Substitutions in a minibinder against a Thalassospira ABC transporter

The target was an ABC transporter from Thalassospira.

Target sequence: MLVGVLSLACFAPAAFAHPHVWIDSQATMIFSEHKITSIRMVWIFDDMFSLTVMDQFDHNHDRRFFDQENDEVRDNAFVALADIGFLTYLRRNEEVVKVAGFHDFVADITDDGRVKYSFTLDLAEPVDPVADQIGLSVYDSEFFIDVGFAQKDPILFSGNDGLTCSYKMGEDDKHRIYFDMVSPQRADITCQ

Starting binder sequence: MSESLYKFLLSDPTVRRELVREGAKELEEEGLSEKEAHFIASEIVSELYDEAKEEFMEEYEKRR

Structure prediction before any mutation:
Amino acid sequence: MLVGVLSLACFAPAAFAHPHVWIDSQATMIFSEHKITSIRMVWIFDDMFSLTVMDQFDHNHDRRFFDQENDEVRDNAFVALADIGFLTYLRRNEEVVKVAGFHDFVADITDDGRVKYSFTLDLAEPVDPVADQIGLSVYDSEFFIDVGFAQKDPILFSGNDGLTCSYKMGEDDKHRIYFDMVSPQRADITCQ
Amino acid sequence: MSESLYKFLLSDPTVRRELVREGAKELEEEGLSEKEAHFIASEIVSELYDEAKEEFMEEYEKRR
Repeated sequence: MLVGVLSLACFAPAAFAHPHVWIDSQATMIFSEHKITSIRMVWIFDDMFSLTVMDQFDHNHDRRFFDQENDEVRDNAFVALADIGFLTYLRRNEEVVKVAGFHDFVADITDDGRVKYSFTLDLAEPVDPVADQIGLSVYDSEFFIDVGFAQKDPILFSGNDGLTCSYKMGEDDKHRIYFDMVSPQRADITCQ
Repeated sequence: MSESLYKFLLSDPTVRRELVREGAKELEEEGLSEKEAHFIASEIVSELYDEAKEEFMEEYEKRR
């Protein structure tokens, strides 16, 4: 079936791809013993993608994802992103630290009708933002999904007692995506 | 396009990535370079997604 769909589209004229799904993201850097060990992500999707998720998974149309519906969203829409690190690139001295897994996935619907995913990403190893340069980007390398950091409080810190942490937003021209056409946003995190 | 396929295309971003990968593989087998094949497959899937969105919205509006 999937191969047949692409064969039918082979006659389409060449065009530039552009994003079709938009995410506003917020990341909370979670510390244990003065190192970052996990990241709590909050993703709020655009209204169109939100309608499709609600249409598929909100079976009783009450604008909520109760336990079984939450599990369906997790298992049928979210878990496959593991193959691409849940769109998350944590760089320690410019090298990606792998995401080992996730926990505490919650799908919600905001008051204005947008789907929200909340989940915690487990890092494969702790990272030290005092000793190393730490950069966080959230992006789809195919730029089908455009991920932007939220305008208010895009980066938060939790469990960093004894450390003073801050971030600086910029564009990452060294890791351009979609055929080198797009520079993803990057938060450079420093602690002292 | 079947109704179930376009619903997955809209709601599961990995379906889109798989379609691009498969389409690019077919184009490479026809003689295109990896870069050309990937770009063209990406643009084709982008057009399929736009068509699927239009179909979804037409059906959604009928149900309101």

All structures and effects on binding described here were computed, not measured.

In round 1, S2->F + Y60->I left the modelled interaction about as strong as before, and the starting design remained the incumbent. Binder F2, in a loop, found no lasting partner. In helix 3, Y60 had rested on target L51, whereas the smaller isoleucine only grazed target D55.

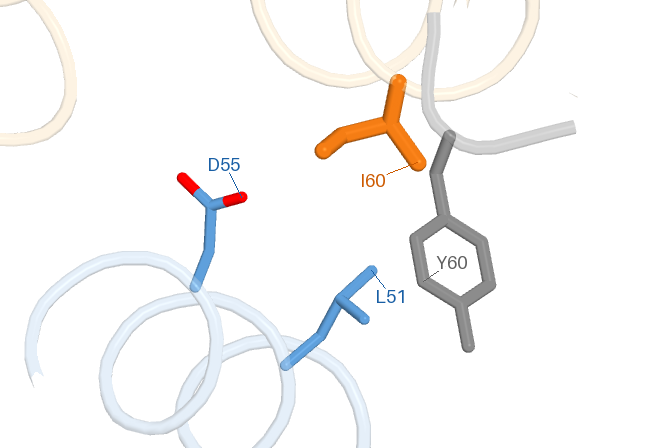
Y60->I beside target L51 and D55, with the old side chain gray, the new one orange and target residues blue. Only one of the repeated predictions is pictured each time, with dashes for its possible hydrogen bonds; the text goes by what most predictions agree on, which may be fewer bonds.

In round 2, R16->F strengthened the modelled interaction and was carried forward. In helix 2, the arginine had lain against target F144; phenylalanine kept that contact and added target H18 and E142. An aromatic ring probably suited the neighboring histidine and phenylalanine better than a flexible, charged chain.

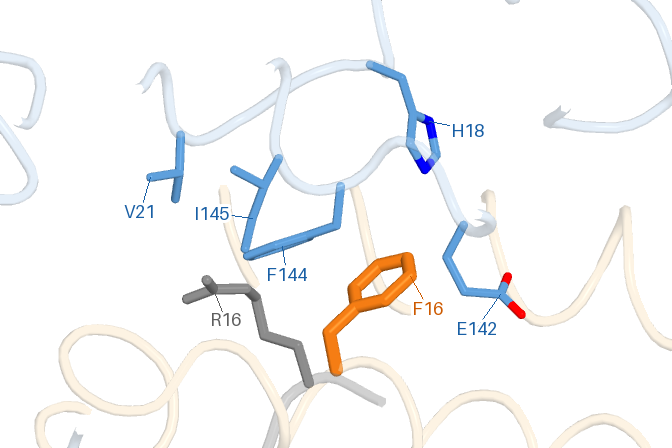
R16->F among target H18, V21, E142, F144 and I145.

Round 3 tested K7->Y + F16->L, and the modelled interaction got weaker. In helix 1, Y7 hydrogen-bonded to target D55 and Q56, which lysine had only brushed. Binder L16, however, retained only target F144. Losing the ring's wider contacts may have outweighed the new bonds, although neither substitution was tested alone.

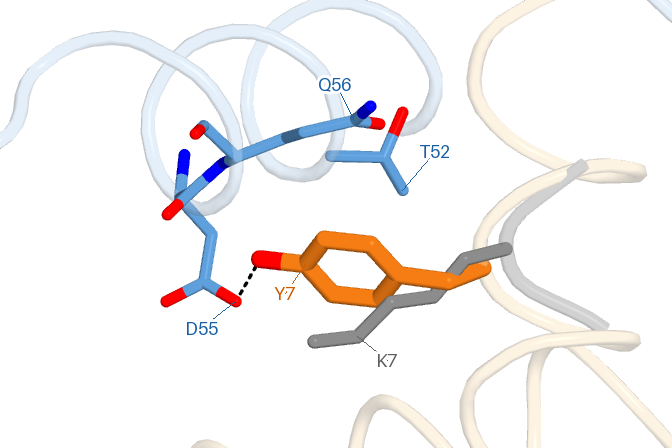
K7->Y near target T52, D55 and Q56.

With R17->N + Y49->M in round 4, the modelled interaction was essentially unchanged, and the incumbent stayed. The short, neutral asparagine gave up arginine's salt bridges to target D140 and E142 and its hydrogen bond to S141. Methionine preserved tyrosine's packing against target H20 and F144. The binder shifted, and new helix 1 contacts with target M48 and T52 may have compensated.

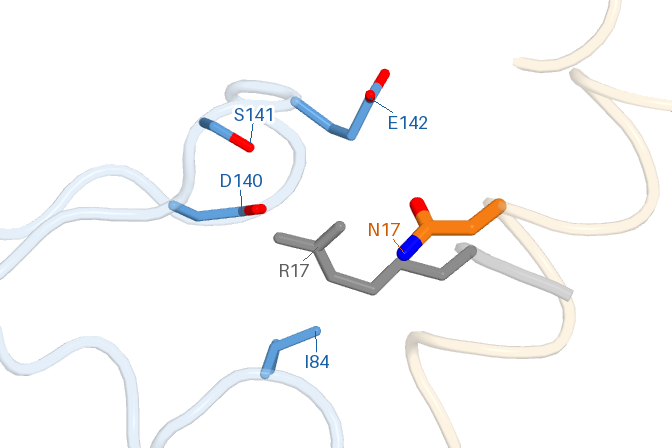
R17->N with target I84, D140, S141 and E142.

Round 5 combined K7->Y + R17->K + S46->D + F56->H and made the modelled interaction far weaker. Previously, binder R17 had paired with target D140 and E142, S46 had hydrogen-bonded to target H18 and H20, and F56 had covered target M48, L51, T52 and D55. The variant could not be placed reliably, so no single substitution could be blamed.

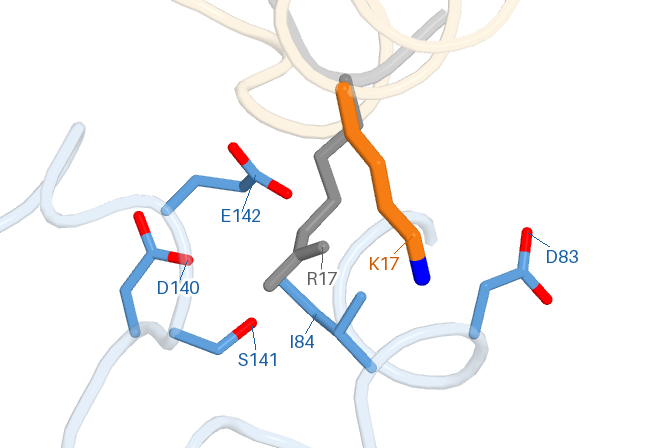
R17->K near target D83, I84, D140, S141 and E142.

In round 6, F16->K weakened the modelled interaction. Lysine still touched target F144 and hydrogen-bonded to H20, but no longer reached H18 or E142, and binder Y49 came away from target F144. Together with the arginine and leucine variants, this suggested a preference for a broad, flat side chain at position 16.

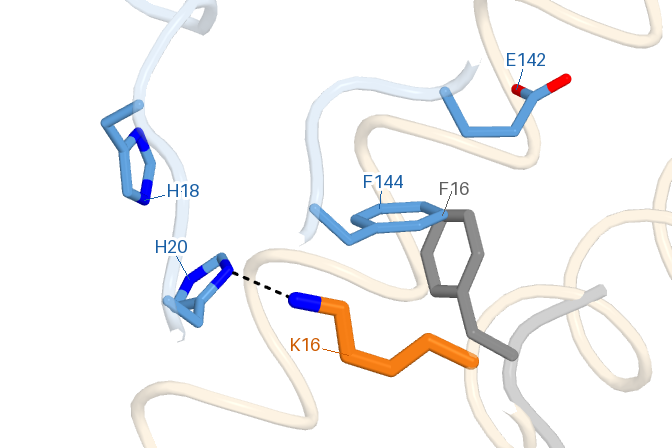
F16->K among target H18, H20, E142 and F144.

S46->E, in round 7, gave a weaker modelled interaction. The helix 3 serine had hydrogen-bonded to target H18 and H20, whereas glutamate merely skimmed target H20 and Y178. Binder D50 also lost its bond to target H20. The longer, charged side chain probably fitted poorly where a small hydroxyl had sufficed.

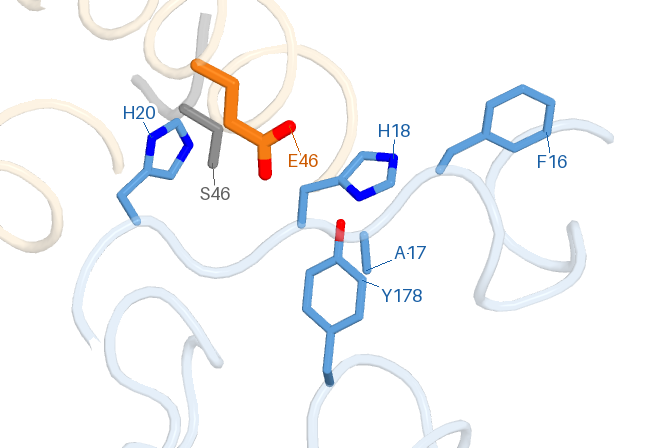
S46->E beside target H18, H20 and Y178.

Round 8 introduced S11->N + F16->L + E43->V + D50->H, which weakened the modelled interaction. Binder N11 preserved serine's hydrogen bond to target Q56, but L16 again held only target F144. Binder V43 and H50 lost their predecessors' hydrogen bonds to target Y178 and H20, respectively. Any of these losses could have contributed.

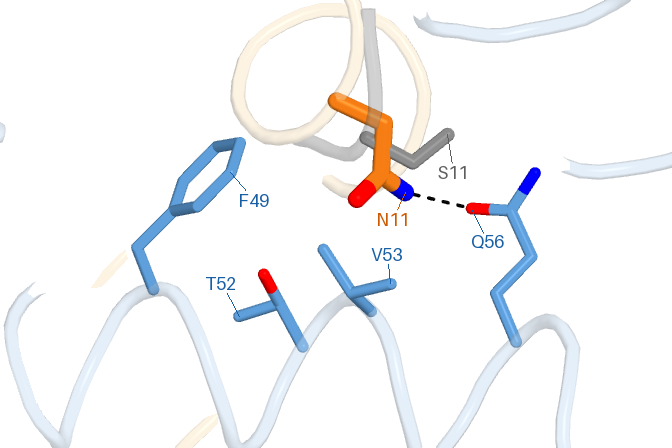
S11->N near target F49, T52, V53 and Q56.

In round 9, P13->Y made no appreciable difference to the modelled interaction and was not retained. At the start of helix 2, proline had contacted target F49, F144 and I145. Tyrosine lay against target L81, I84 and I145 and hydrogen-bonded to D140, while binder R17 lost its salt bridge to that aspartate. Gains and losses may have cancelled.

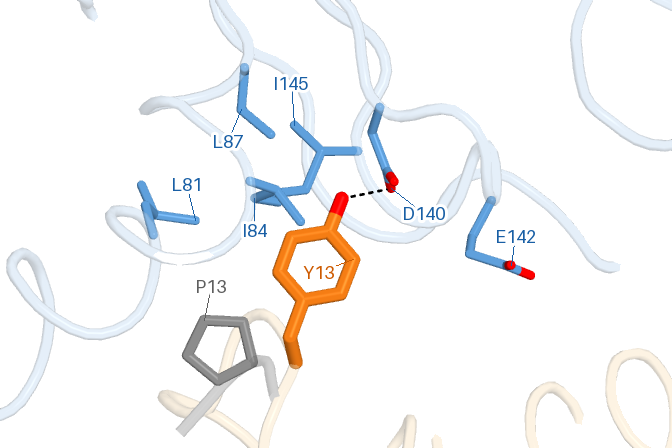
P13->Y with target L81, I84, D140 and I145, the old binder laid onto the new pose.

After L10->R + R17->E + E43->Q + F56->R in round 10, the modelled interaction was much weaker. No dependable binding geometry emerged. Glutamate at binder position 17 could have repelled target D140 and E142, and the arginines put charges where binder L10 and F56 had offered nonpolar surfaces to target T52. These effects could not be separated.

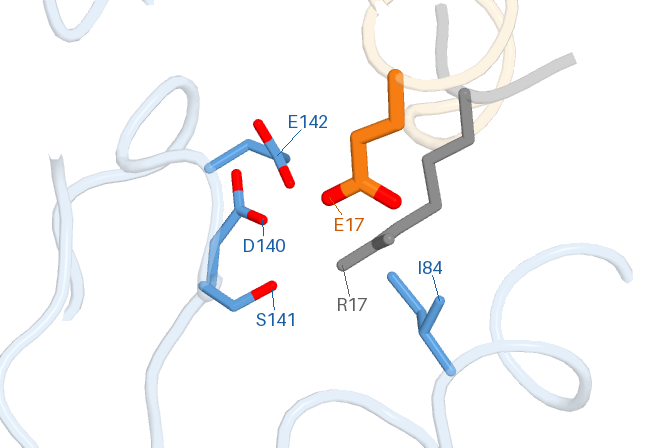
R17->E with target I84, D140, S141 and E142.

Round 11 tested S11->A; the modelled interaction got stronger, and the variant became the incumbent. Serine's hydrogen bond to target Q56 gave way to alanine packing against target F144 as the binder repositioned. Binder Y6 now met target Q56, and L10 met target V53 and F57. A small nonpolar residue may have let helix 1 settle against more hydrophobic surface.

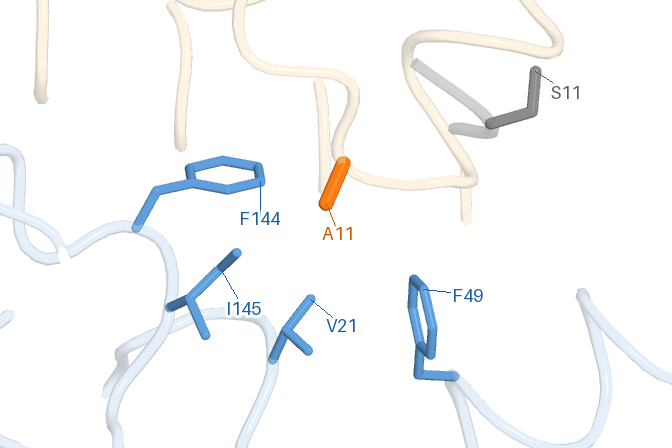
S11->A with target V21, F49, F144 and I145, the old binder laid onto the new pose.

In round 12, K35->R + K53->Y strengthened the modelled interaction, and both were kept. These helix 3 lysines had leaned on target F179 and M48, respectively. Each replacement kept that packing and added a hydrogen bond to the same residue's backbone, and binder Y53 also reached target T52. Either substitution, or both, could have supplied the gain.

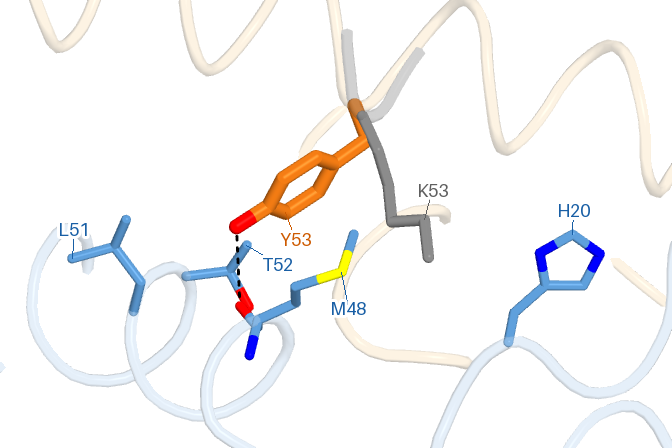
K53->Y beside target H20, M48, L51 and T52.

P13->Q + G23->N, in round 13, greatly weakened the modelled interaction. Proline had by then been nestled against target A80, L81 and I84; glutamine made only glancing contacts. Binder N23 lost glycine's faint touch on target L2. The binder moved, separating A11 from target F144 and I145 and breaking the bond from R17 to target S141. Unlike proline or tyrosine, glutamine may have been too polar for this patch, though replacing glycine could also have mattered.

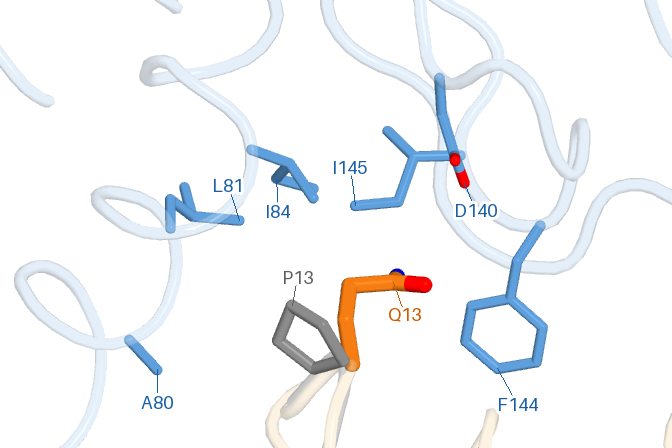
P13->Q among target A80, L81, I84, D140, F144 and I145.

Round 14 paired E30->R + E36->H and produced a far weaker modelled interaction. Neither position engaged the target steadily before or after, so direct contacts did not explain the result. The binder shifted, with Y6 leaving target Q56 and L10 leaving target V53 and F57, possibly as an indirect effect of removing the negative charges.

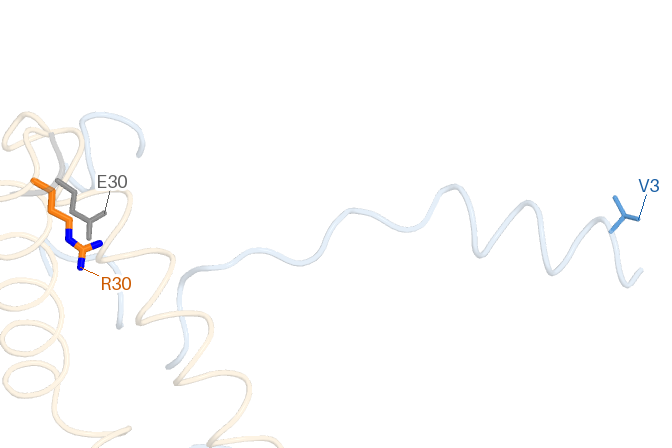
E30->R shown with target V3.

With R35->M + L48->N in round 15, the modelled interaction got weaker. Methionine stayed against target F179 but could not donate arginine's hydrogen bond to its backbone. Polar asparagine lost leucine's contact with target L2, and the pose changed. The loss at position 35 was consistent with round 12, but again was not isolated.

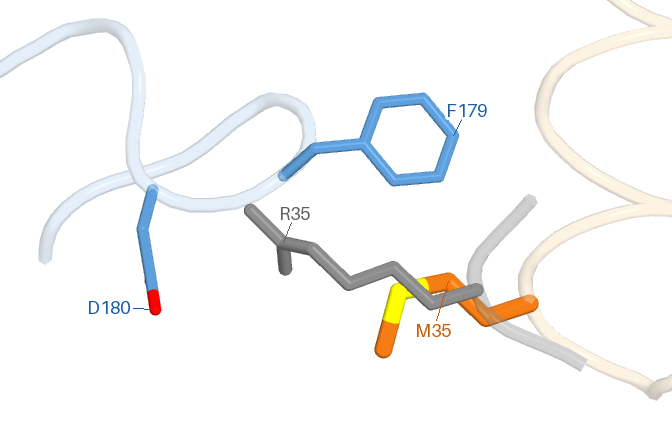
R35->M beside target F179 and D180.

In round 16, E43->Q weakened the modelled interaction. Glutamate in helix 3 had hydrogen-bonded to target H18 and Y178; glutamine kept only the bond to Y178, and the binder shifted. Because the side chains are similar in size, the carboxylate's charge or its ability to accept bonds at both oxygens probably mattered.

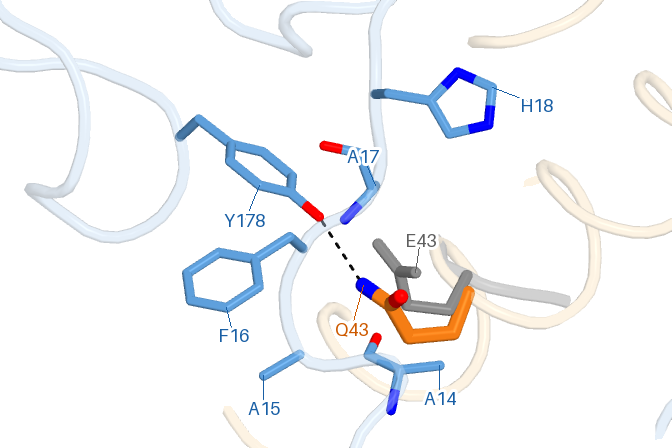
E43->Q near target F16, A17, H18 and Y178.

Round 17 combined S4->E + F8->K + T14->S + S42->R, giving a stronger modelled interaction and a new incumbent. Binder E4 and K8 had no stable partners, while S14 rested on target A80, where threonine had only brushed target D83. Binder S42 had made marginal contacts; the longer arginine hydrogen-bonded to the backbone of target E142 and F143 and lay against Y178. This was a plausible but unisolated source of the gain. The binder shifted and shed the Y6 and L10 contacts gained in round 11, suggesting that they were dispensable.

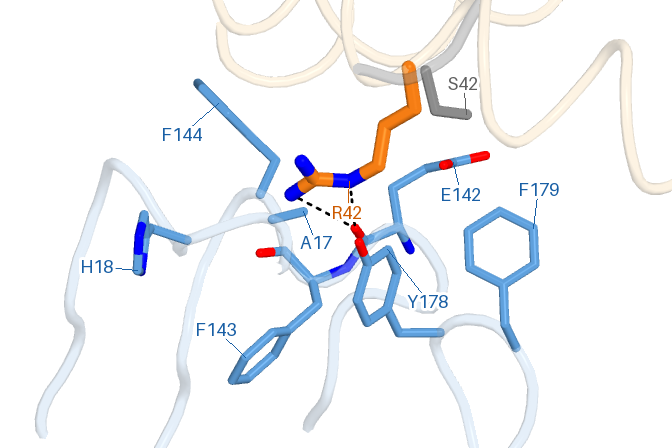
S42->R among target H18, E142, F143, F144, Y178 and F179.

This design was the best overall, with a modelled interaction far stronger than at the start. It carried S4->E + F8->K + S11->A + T14->S + R16->F + K35->R + S42->R + K53->Y.

Final binder sequence: MSEELYKKLLADPSVFRELVREGAKELEEEGLSEREAHFIAREIVSELYDEAYEEFMEEYEKRR

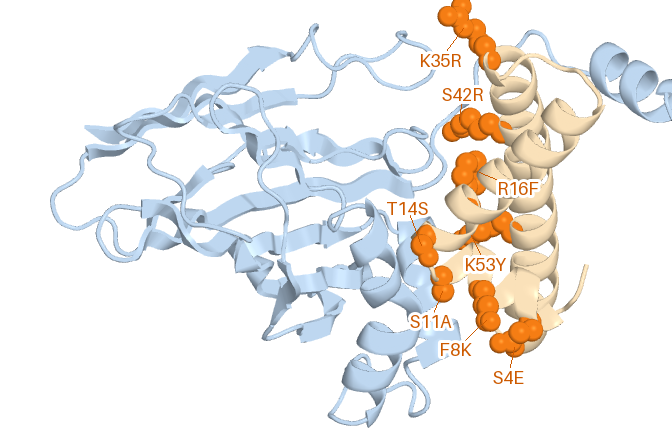
The final complex, with the target pale blue, the binder pale orange and side chains that differ from the start as orange spheres.

The predictions favored an aromatic ring at binder position 16 against target E142 and F144, and alanine over serine at 11; both were supported by single substitutions. They also favored a small hydroxyl at 46 beside target H20, and glutamate at 43, although its bonds were absent from the final pose. Support for backbone hydrogen-bond donors at binder positions 35, 42 and 53 came only from combinations, and of these only R42 and Y53 remained in the final interface.

That interface also used binder P13 against target F49 and I145, R17 against target D140, Y49 and D50 against target H20, H38 and F39 against target F179, and F56, M57 and Y60 against target L51. Positions 17, 49 and 60 tolerated some change. The predictions disfavored lysine at 16, glutamate at 46 and glutamine at 43. They also argued against combinations that put leucine at 16 or glutamine at 13, replaced both R17 and F56, or removed the glutamates at 30 and 36.